# A minibinder against a bacterial monooxygenase

The target is a bacterial monooxygenase, possibly a single domain of it.

Target sequence: MRVLSVRFKSTLALKDLEAPWRDVALEIATVPGLLSKTWIHDGDHFGGIYTFRDQASLDGYAAGPIVAAIMSNPAFSDFRLEQFDVLEALSTITRGIPAATASR

The 66-residue starting binder: SLEEARREQREAFDEMVRILEEKYGKKLSEERKERIFEPMFNYWVRVASRTLSPREYVRKVFSLFA

The two are predicted to dock like this:
């Protein structure tokens, strides 16, 4: 089980991103091996915390069309993409393990 | 050939980037464009080339934030 952290700055405000991001969220929900994504934001910084079933699923997403689209948008900058292993036993105690479903 | 596919995809990529640069009034550096393109082309070769032409894949990528 592997986590991808994505962070970036945006010149577009949340109010201008919500509608297009709803369609992106539907696309992300179909990503193979994605267990969950928490969408995060603070001021002009945005991102997500993704939990994947395995490293291969994370690699497929990170190299895939959705990440390429985000990185190609001139409104976005200061990208930080970081990866982590999940401490599964500890995470289970604190309800940090997503339900293993294809759509969630 | 791979060389022809790479050239076709790069031309499509540069065209779509130019459209976005005009829309947002910001230019992407050549360094940033290369960092995007290289992994994108490698992914297309490995995964998407069976179902999408190089140009079709670029259109898919850029349609996600249209």

The site is a largely nonpolar target helix, around Pro65 to Ser72, and the following loop, which includes Pro74. All complexes here are computer models, and all binding outcomes are predictions rather than measurements. Each mutant is built on the running best and compared with it; substitutions are always in the binder.

## Helix 2 and the preceding loop

Mutant 1 has tyrosine in place of Arg32 and leucine in place of Ile36, both in helix 2. Arg32 hydrogen-bonds to the target backbone at Met71, Asn73 and Phe76 and touches Phe79; Ile36 contacts target Met71. Good idea or bad for predicted binding?

Result: Bad; predicted binding drops sharply, and no reliable pose emerges. Tyrosine cannot reproduce arginine's several hydrogen bonds, a plausible cause, though neither substitution is tested alone.

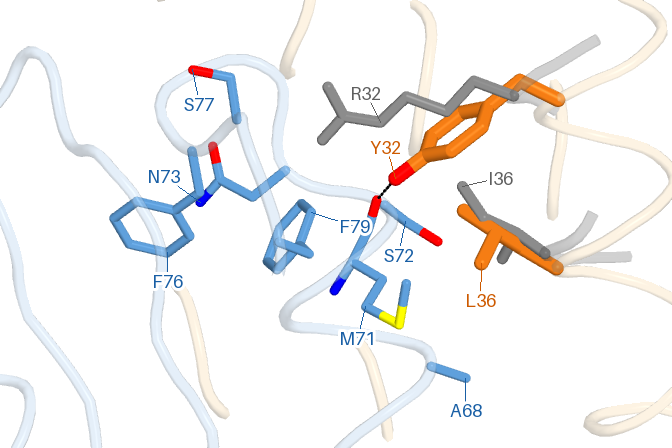
Tyrosine at 32 and leucine at 36 near target Met71, Asn73 and Phe76, with old side chains gray, new ones orange and target residues blue. The close-ups each come from a single predicted structure, whose polar contacts are dashed; the description keeps to bonds found in a majority of the models.

Mutant 2 has alanine in place of Arg35, which has no lasting target contact, and valine in place of Ile36, which touches target Met71. Does predicted binding drop?

Result: No, it climbs, and both substitutions are kept. Val36 touches target Met71 and Ser72, while Ala35 makes no stable contact. Valine may fit more neatly, but the credit cannot be divided.

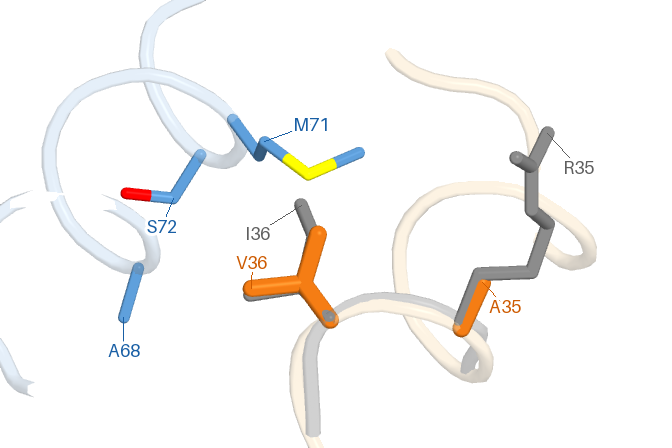
Alanine at 35 and valine at 36, with target Ala68, Met71 and Ser72.

Mutant 3 has arginine in place of Tyr43, which lies against target Ala63, Gly64 and Pro65. Is it predicted to bind worse than the running best?

Result: Yes, far worse, with no dependable pose. These small residues probably suit a flat ring better than a flexible, charged chain.

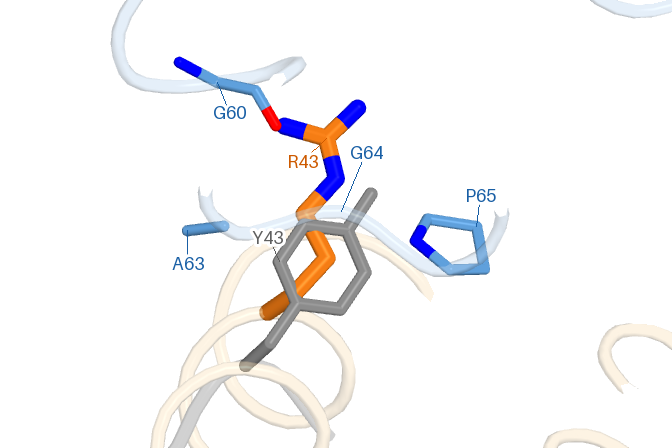
Arginine at 43, with target Ala63, Gly64 and Pro65.

Mutant 4 has tyrosine in place of Leu28, a loop residue touching target Ser72 and Pro74. How does predicted affinity change?

Result: It falls. Tyr28 hydrogen-bonds to the target's Ser72 backbone, but the pose shifts. Binder Leu20 and Tyr24 move onto target Ser72; Leu20 loses Pro74, and Tyr24 loses Leu12 and Ala75. The new bond apparently cannot repay the disturbed packing.

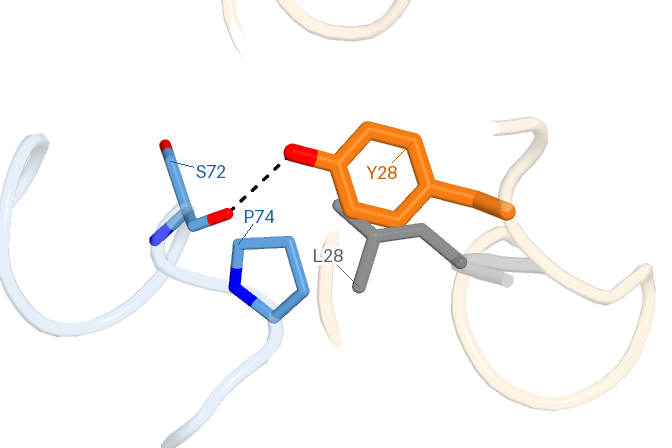
Tyrosine at 28, with target Ser72 and Pro74.

## Helix 1, helix 2 and the tail

Mutant 5 has tyrosine in place of Glu21, a helix 1 residue that only grazes target Pro74. Is it a weaker or stronger partner in the model?

Result: Much weaker, it appears, and its placement is uncertain. The ring may crowd the target loop, but the faint original contact explains little.

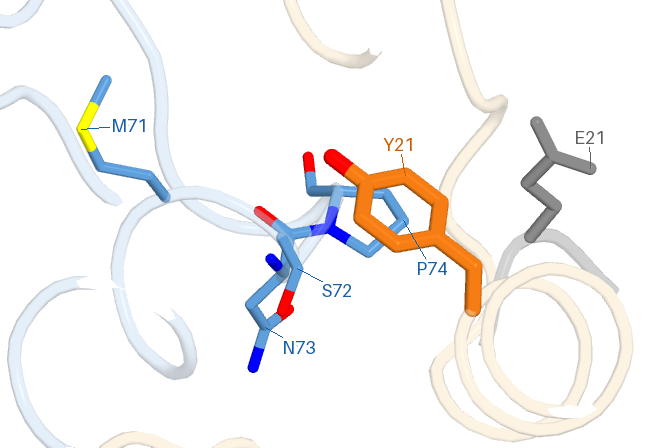
Tyrosine at 21, overlaid on the earlier pose, with target Met71 to Pro74.

Mutant 6 has lysine in place of Pro39, in helix 2, which brushes target Ala63. How does its predicted affinity compare with the running best?

Result: It outperforms the running best and replaces it. Lys39 hydrogen-bonds to the target's Ala62 backbone and lies along Ala68 and Met71; binder Met40 also reaches Ala68. Lysine's nonpolar stem and polar tip seem to suit this spot, and removing proline may steady the helix.

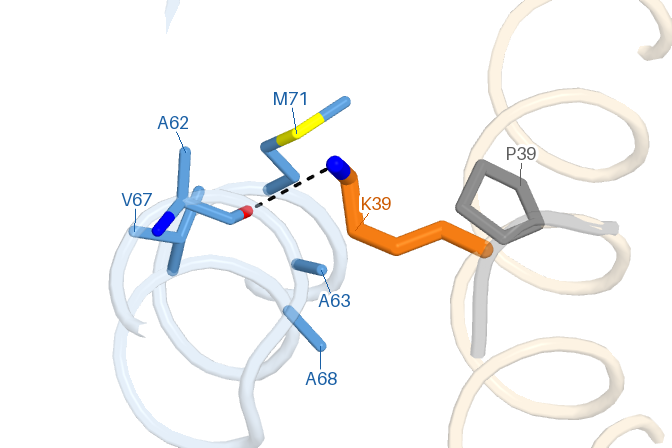
Lysine at 39, with target Ala62, Ala68 and Met71.

Mutant 7 has valine in place of Phe65, in the binder's tail, which now touches target Trp21, Val24, Ala69 and Ile70. Good idea or bad for predicted binding?

Result: Good; predicted affinity rises, and valine stays. Val65 touches target Ala69 and Asn73, and binder Ala66 reaches target Pro20, although binder Val36, Met40 and Leu64 lose contacts. A smaller residue may let the tail settle, but the contacts alone do not explain the gain.

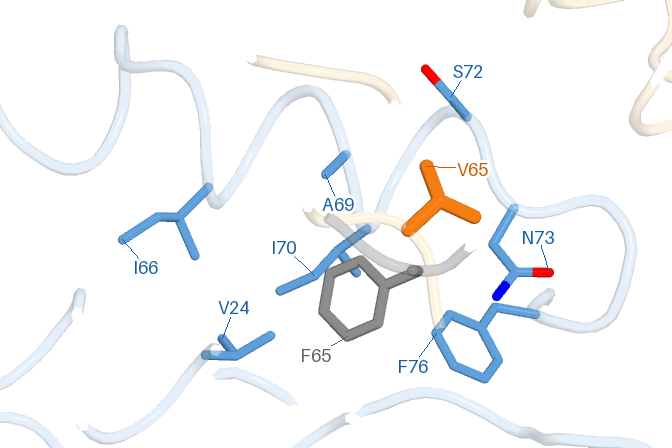
Valine at 65, with target Val24, Ala69, Ile70 and Asn73.

## Around target Pro74

Mutant 8 has asparagine in place of Tyr24, in helix 1, which covers target Leu12, Pro74 and Ala75. Does predicted binding drop?

Result: Yes, steeply. Asn24 hydrogen-bonds to target Thr11, probably a poor exchange for the ring's broad nonpolar packing.

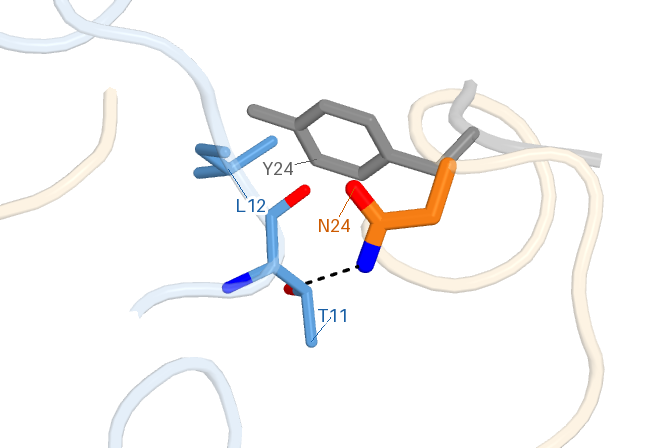
Asparagine at 24, with target Thr11 and Leu12 and the old binder overlaid on the new pose.

Mutant 9 has glycine in place of Lys26, a loop residue resting on target Pro74. Is it predicted to bind worse than the running best?

Result: No, better, and glycine is carried forward. Gly26 scarcely reaches Pro74, but binder Leu20, Met40 and Lys60 gain target Ser72, Ala68 and Pro65 respectively, while binder Phe62 loses Ser72. Glycine's backbone freedom may let the helices seat better.

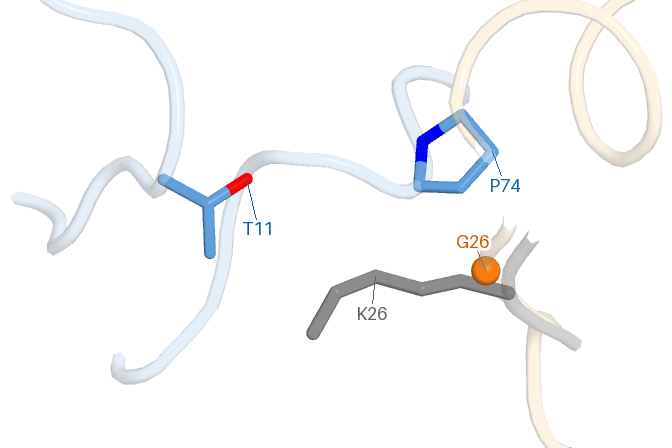
Glycine at 26, with target Thr11 and Pro74.

## The tail, the loop and around target Pro65

Mutant 10 has methionine in place of Ala66, the binder's last residue, which touches target Pro20. How does predicted affinity change?

Result: It falls sharply. Met66 finds no stable contact, and binder Leu20, Lys60 and Val65 lose contacts while Phe62 and Leu64 gain some. The longer side chain may unseat the tail.

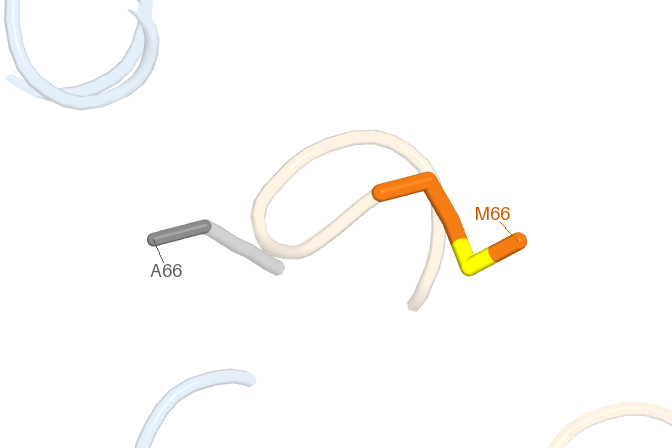
Methionine at 66, with the old binder overlaid on the new pose and no target residue near enough to draw.

Mutant 11 has arginine in place of Tyr57, a helix 3 residue resting on target Pro65. Is it a weaker or stronger partner in the model?

Result: Far weaker, it appears, with no trustworthy pose. Aromatic rings pack well against proline, and arginine probably cannot supply that fit.

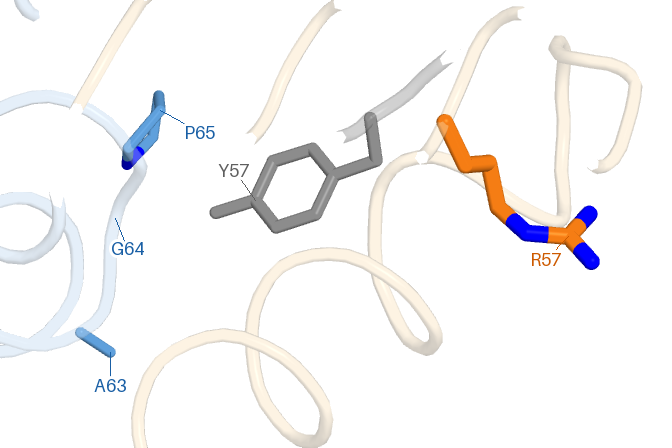
Arginine at 57, overlaid on the earlier pose, with target Ala63, Gly64 and Pro65.

Mutant 12 has glutamine in place of Tyr43, the ring over target Ala63, Gly64 and Pro65. How does its predicted affinity compare with the running best?

Result: It falls far short, and no pose is convincing. Neutral glutamine fails as arginine does, which points to the missing ring rather than charge alone.

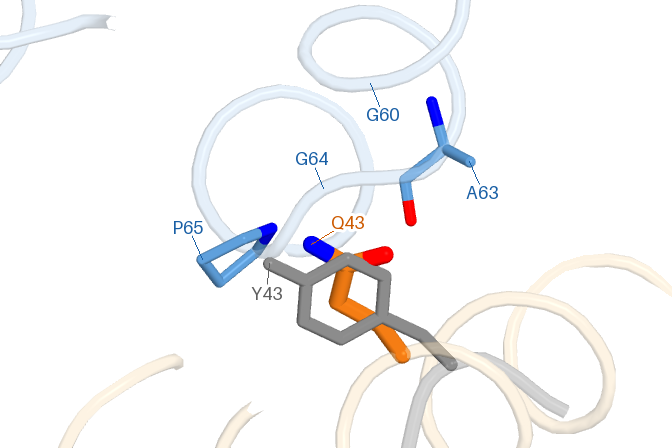
Glutamine at 43, with target Ala63, Gly64 and Pro65.

Mutant 13 has phenylalanine in place of both Gly26, which skims target Pro74, and Val65, which touches target Ala69 and Asn73. Good idea or bad for predicted binding?

Result: Bad; predicted binding plunges, and the pose is unresolved. Earlier designs dock with Phe65, so suspicion falls on the bulkier, less flexible loop at 26, but that substitution is not isolated.

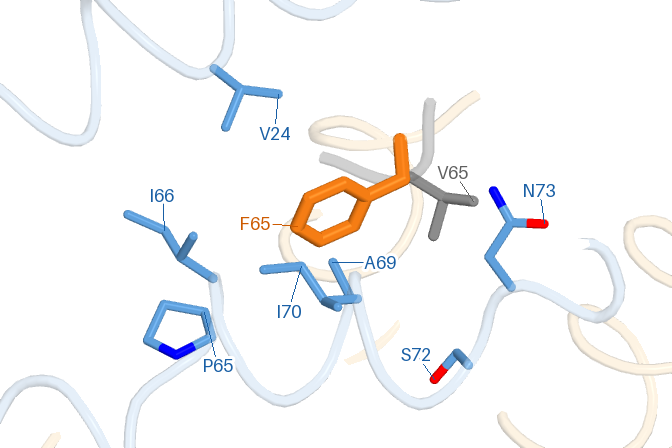
Phenylalanine at 65, overlaid on the earlier pose, with target Ala69, Ile70 and Asn73.

## Helix 3

Mutant 14 has aspartate in place of Lys60, which forms a salt bridge with target Glu27 and touches Pro65. Does predicted binding drop?

Result: Yes, greatly. Asp60 holds no lasting contact, and binder Leu64 and Val65 lose contacts, though Glu21 and Phe62 gain some. A short acid cannot keep the salt bridge and may repel target Glu27.

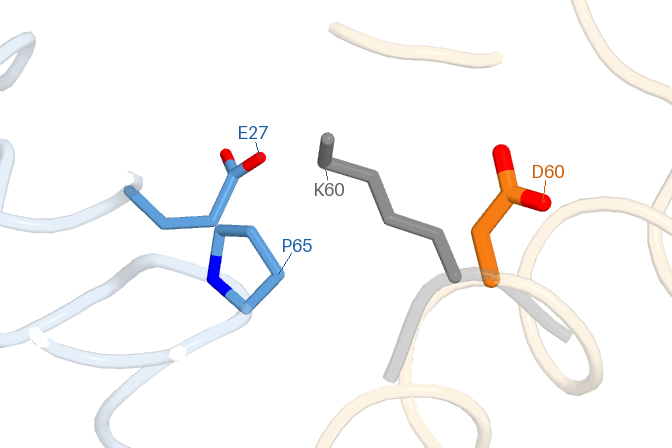
Aspartate at 60, with target Glu27 and Pro65.

Mutant 15 has asparagine in place of Tyr57, the ring on target Pro65. Is it predicted to bind worse than the running best?

Result: Yes, much worse. Asn57 has no stable contact, binder Met40 loses target Ala68, and binder Tyr43 loses target Ala63. As with arginine, the missing ring seems responsible, and it may also support neighboring contacts.

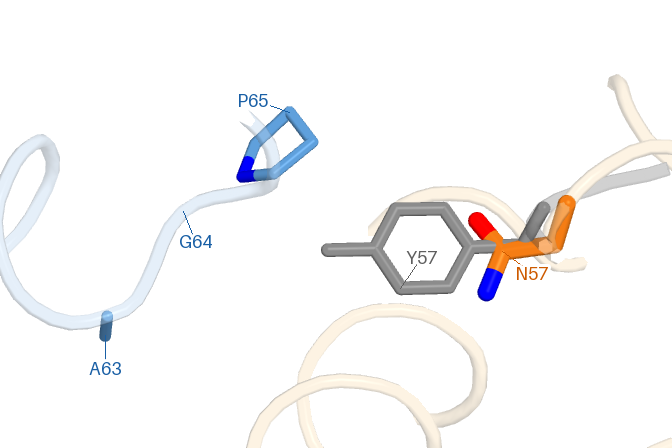
Asparagine at 57, with target Ala63, Gly64 and Pro65.

Mutant 16 has isoleucine in place of Val61, which nestles against target Pro65, Ala68 and Ala69. How does predicted affinity change?

Result: It falls steeply, and no reliable pose is found. Even one extra carbon may be too much here.

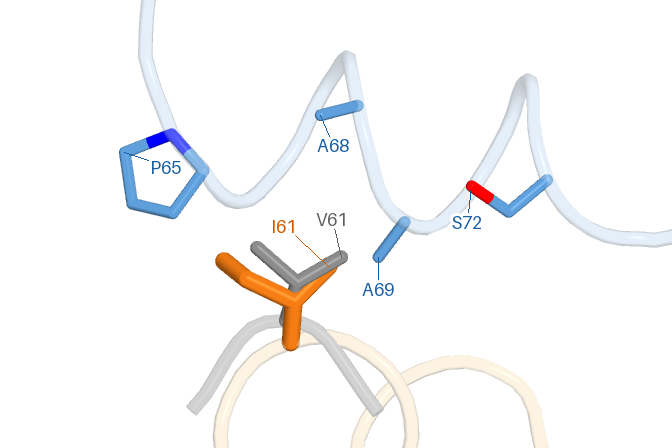
Isoleucine at 61, with target Pro65, Ala68 and Ala69.

Mutant 17 has tyrosine in place of Val61, at that same patch. Is it a weaker or stronger partner in the model?

Result: Much weaker, it appears. Tyr61 keeps target Pro65 but trades Ala68 and Ala69 for Glu27 and Ile66. Binder Val36, Lys39 and Phe62 gain contacts, while Leu20, Arg32 and Lys60 lose some. Like isoleucine, tyrosine seems too large for valine's space.

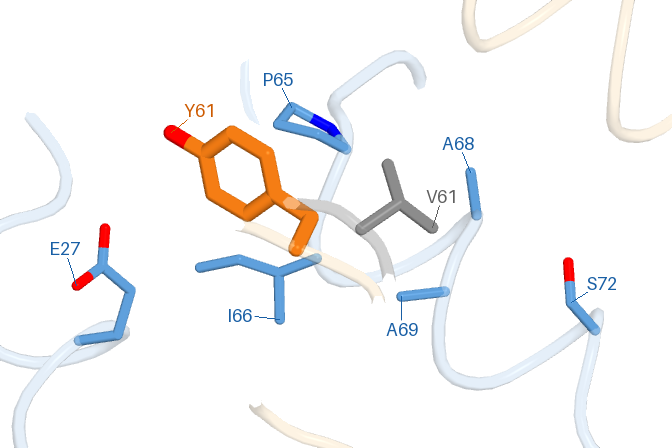
Tyrosine at 61, with target Glu27, Pro65, Ile66, Ala68 and Ala69.

## What the target wants

The overall best is mutant 9, carrying Ala35, Val36, Lys39, Val65 and Gly26. It is predicted to bind far better than the start, with a confidently modeled interface.

Final sequence: SLEEARREQREAFDEMVRILEEKYGGKLSEERKEAVFEKMFNYWVRVASRTLSPREYVRKVFSLVA

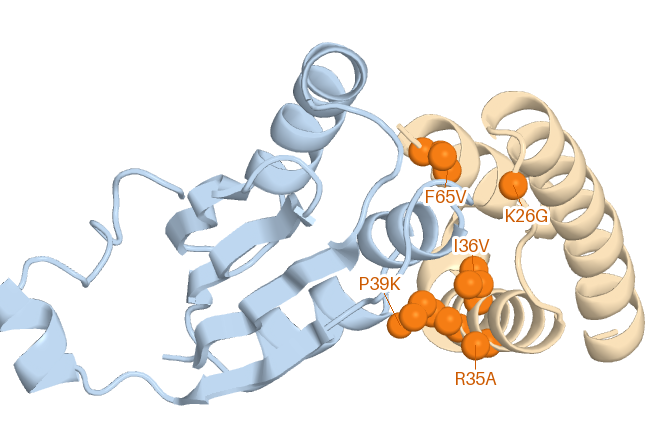
The final complex, with the target pale blue, the binder pale orange and side chains that differ from the start as orange spheres.

The predictions favor aromatic rings against the target's prolines: binder Tyr43 and Tyr57 on Pro65, and binder Tyr24 on Pro74, with Leu28 nearby. They favor long, basic side chains where polar partners are available: binder Lys60 for target Glu27, and Lys39 and probably Arg32 for the target backbone. Against the target helix they prefer compact valines at binder positions 61 and 65, and perhaps 36. Glycine suits binder position 26, and alanine suits 66.

They disfavor swapping those tyrosines for nonaromatic polar residues, putting an acid at 60, and adding bulk at 21, 28, 61 or 66. A new hydrogen bond is not expected to help when it costs established packing.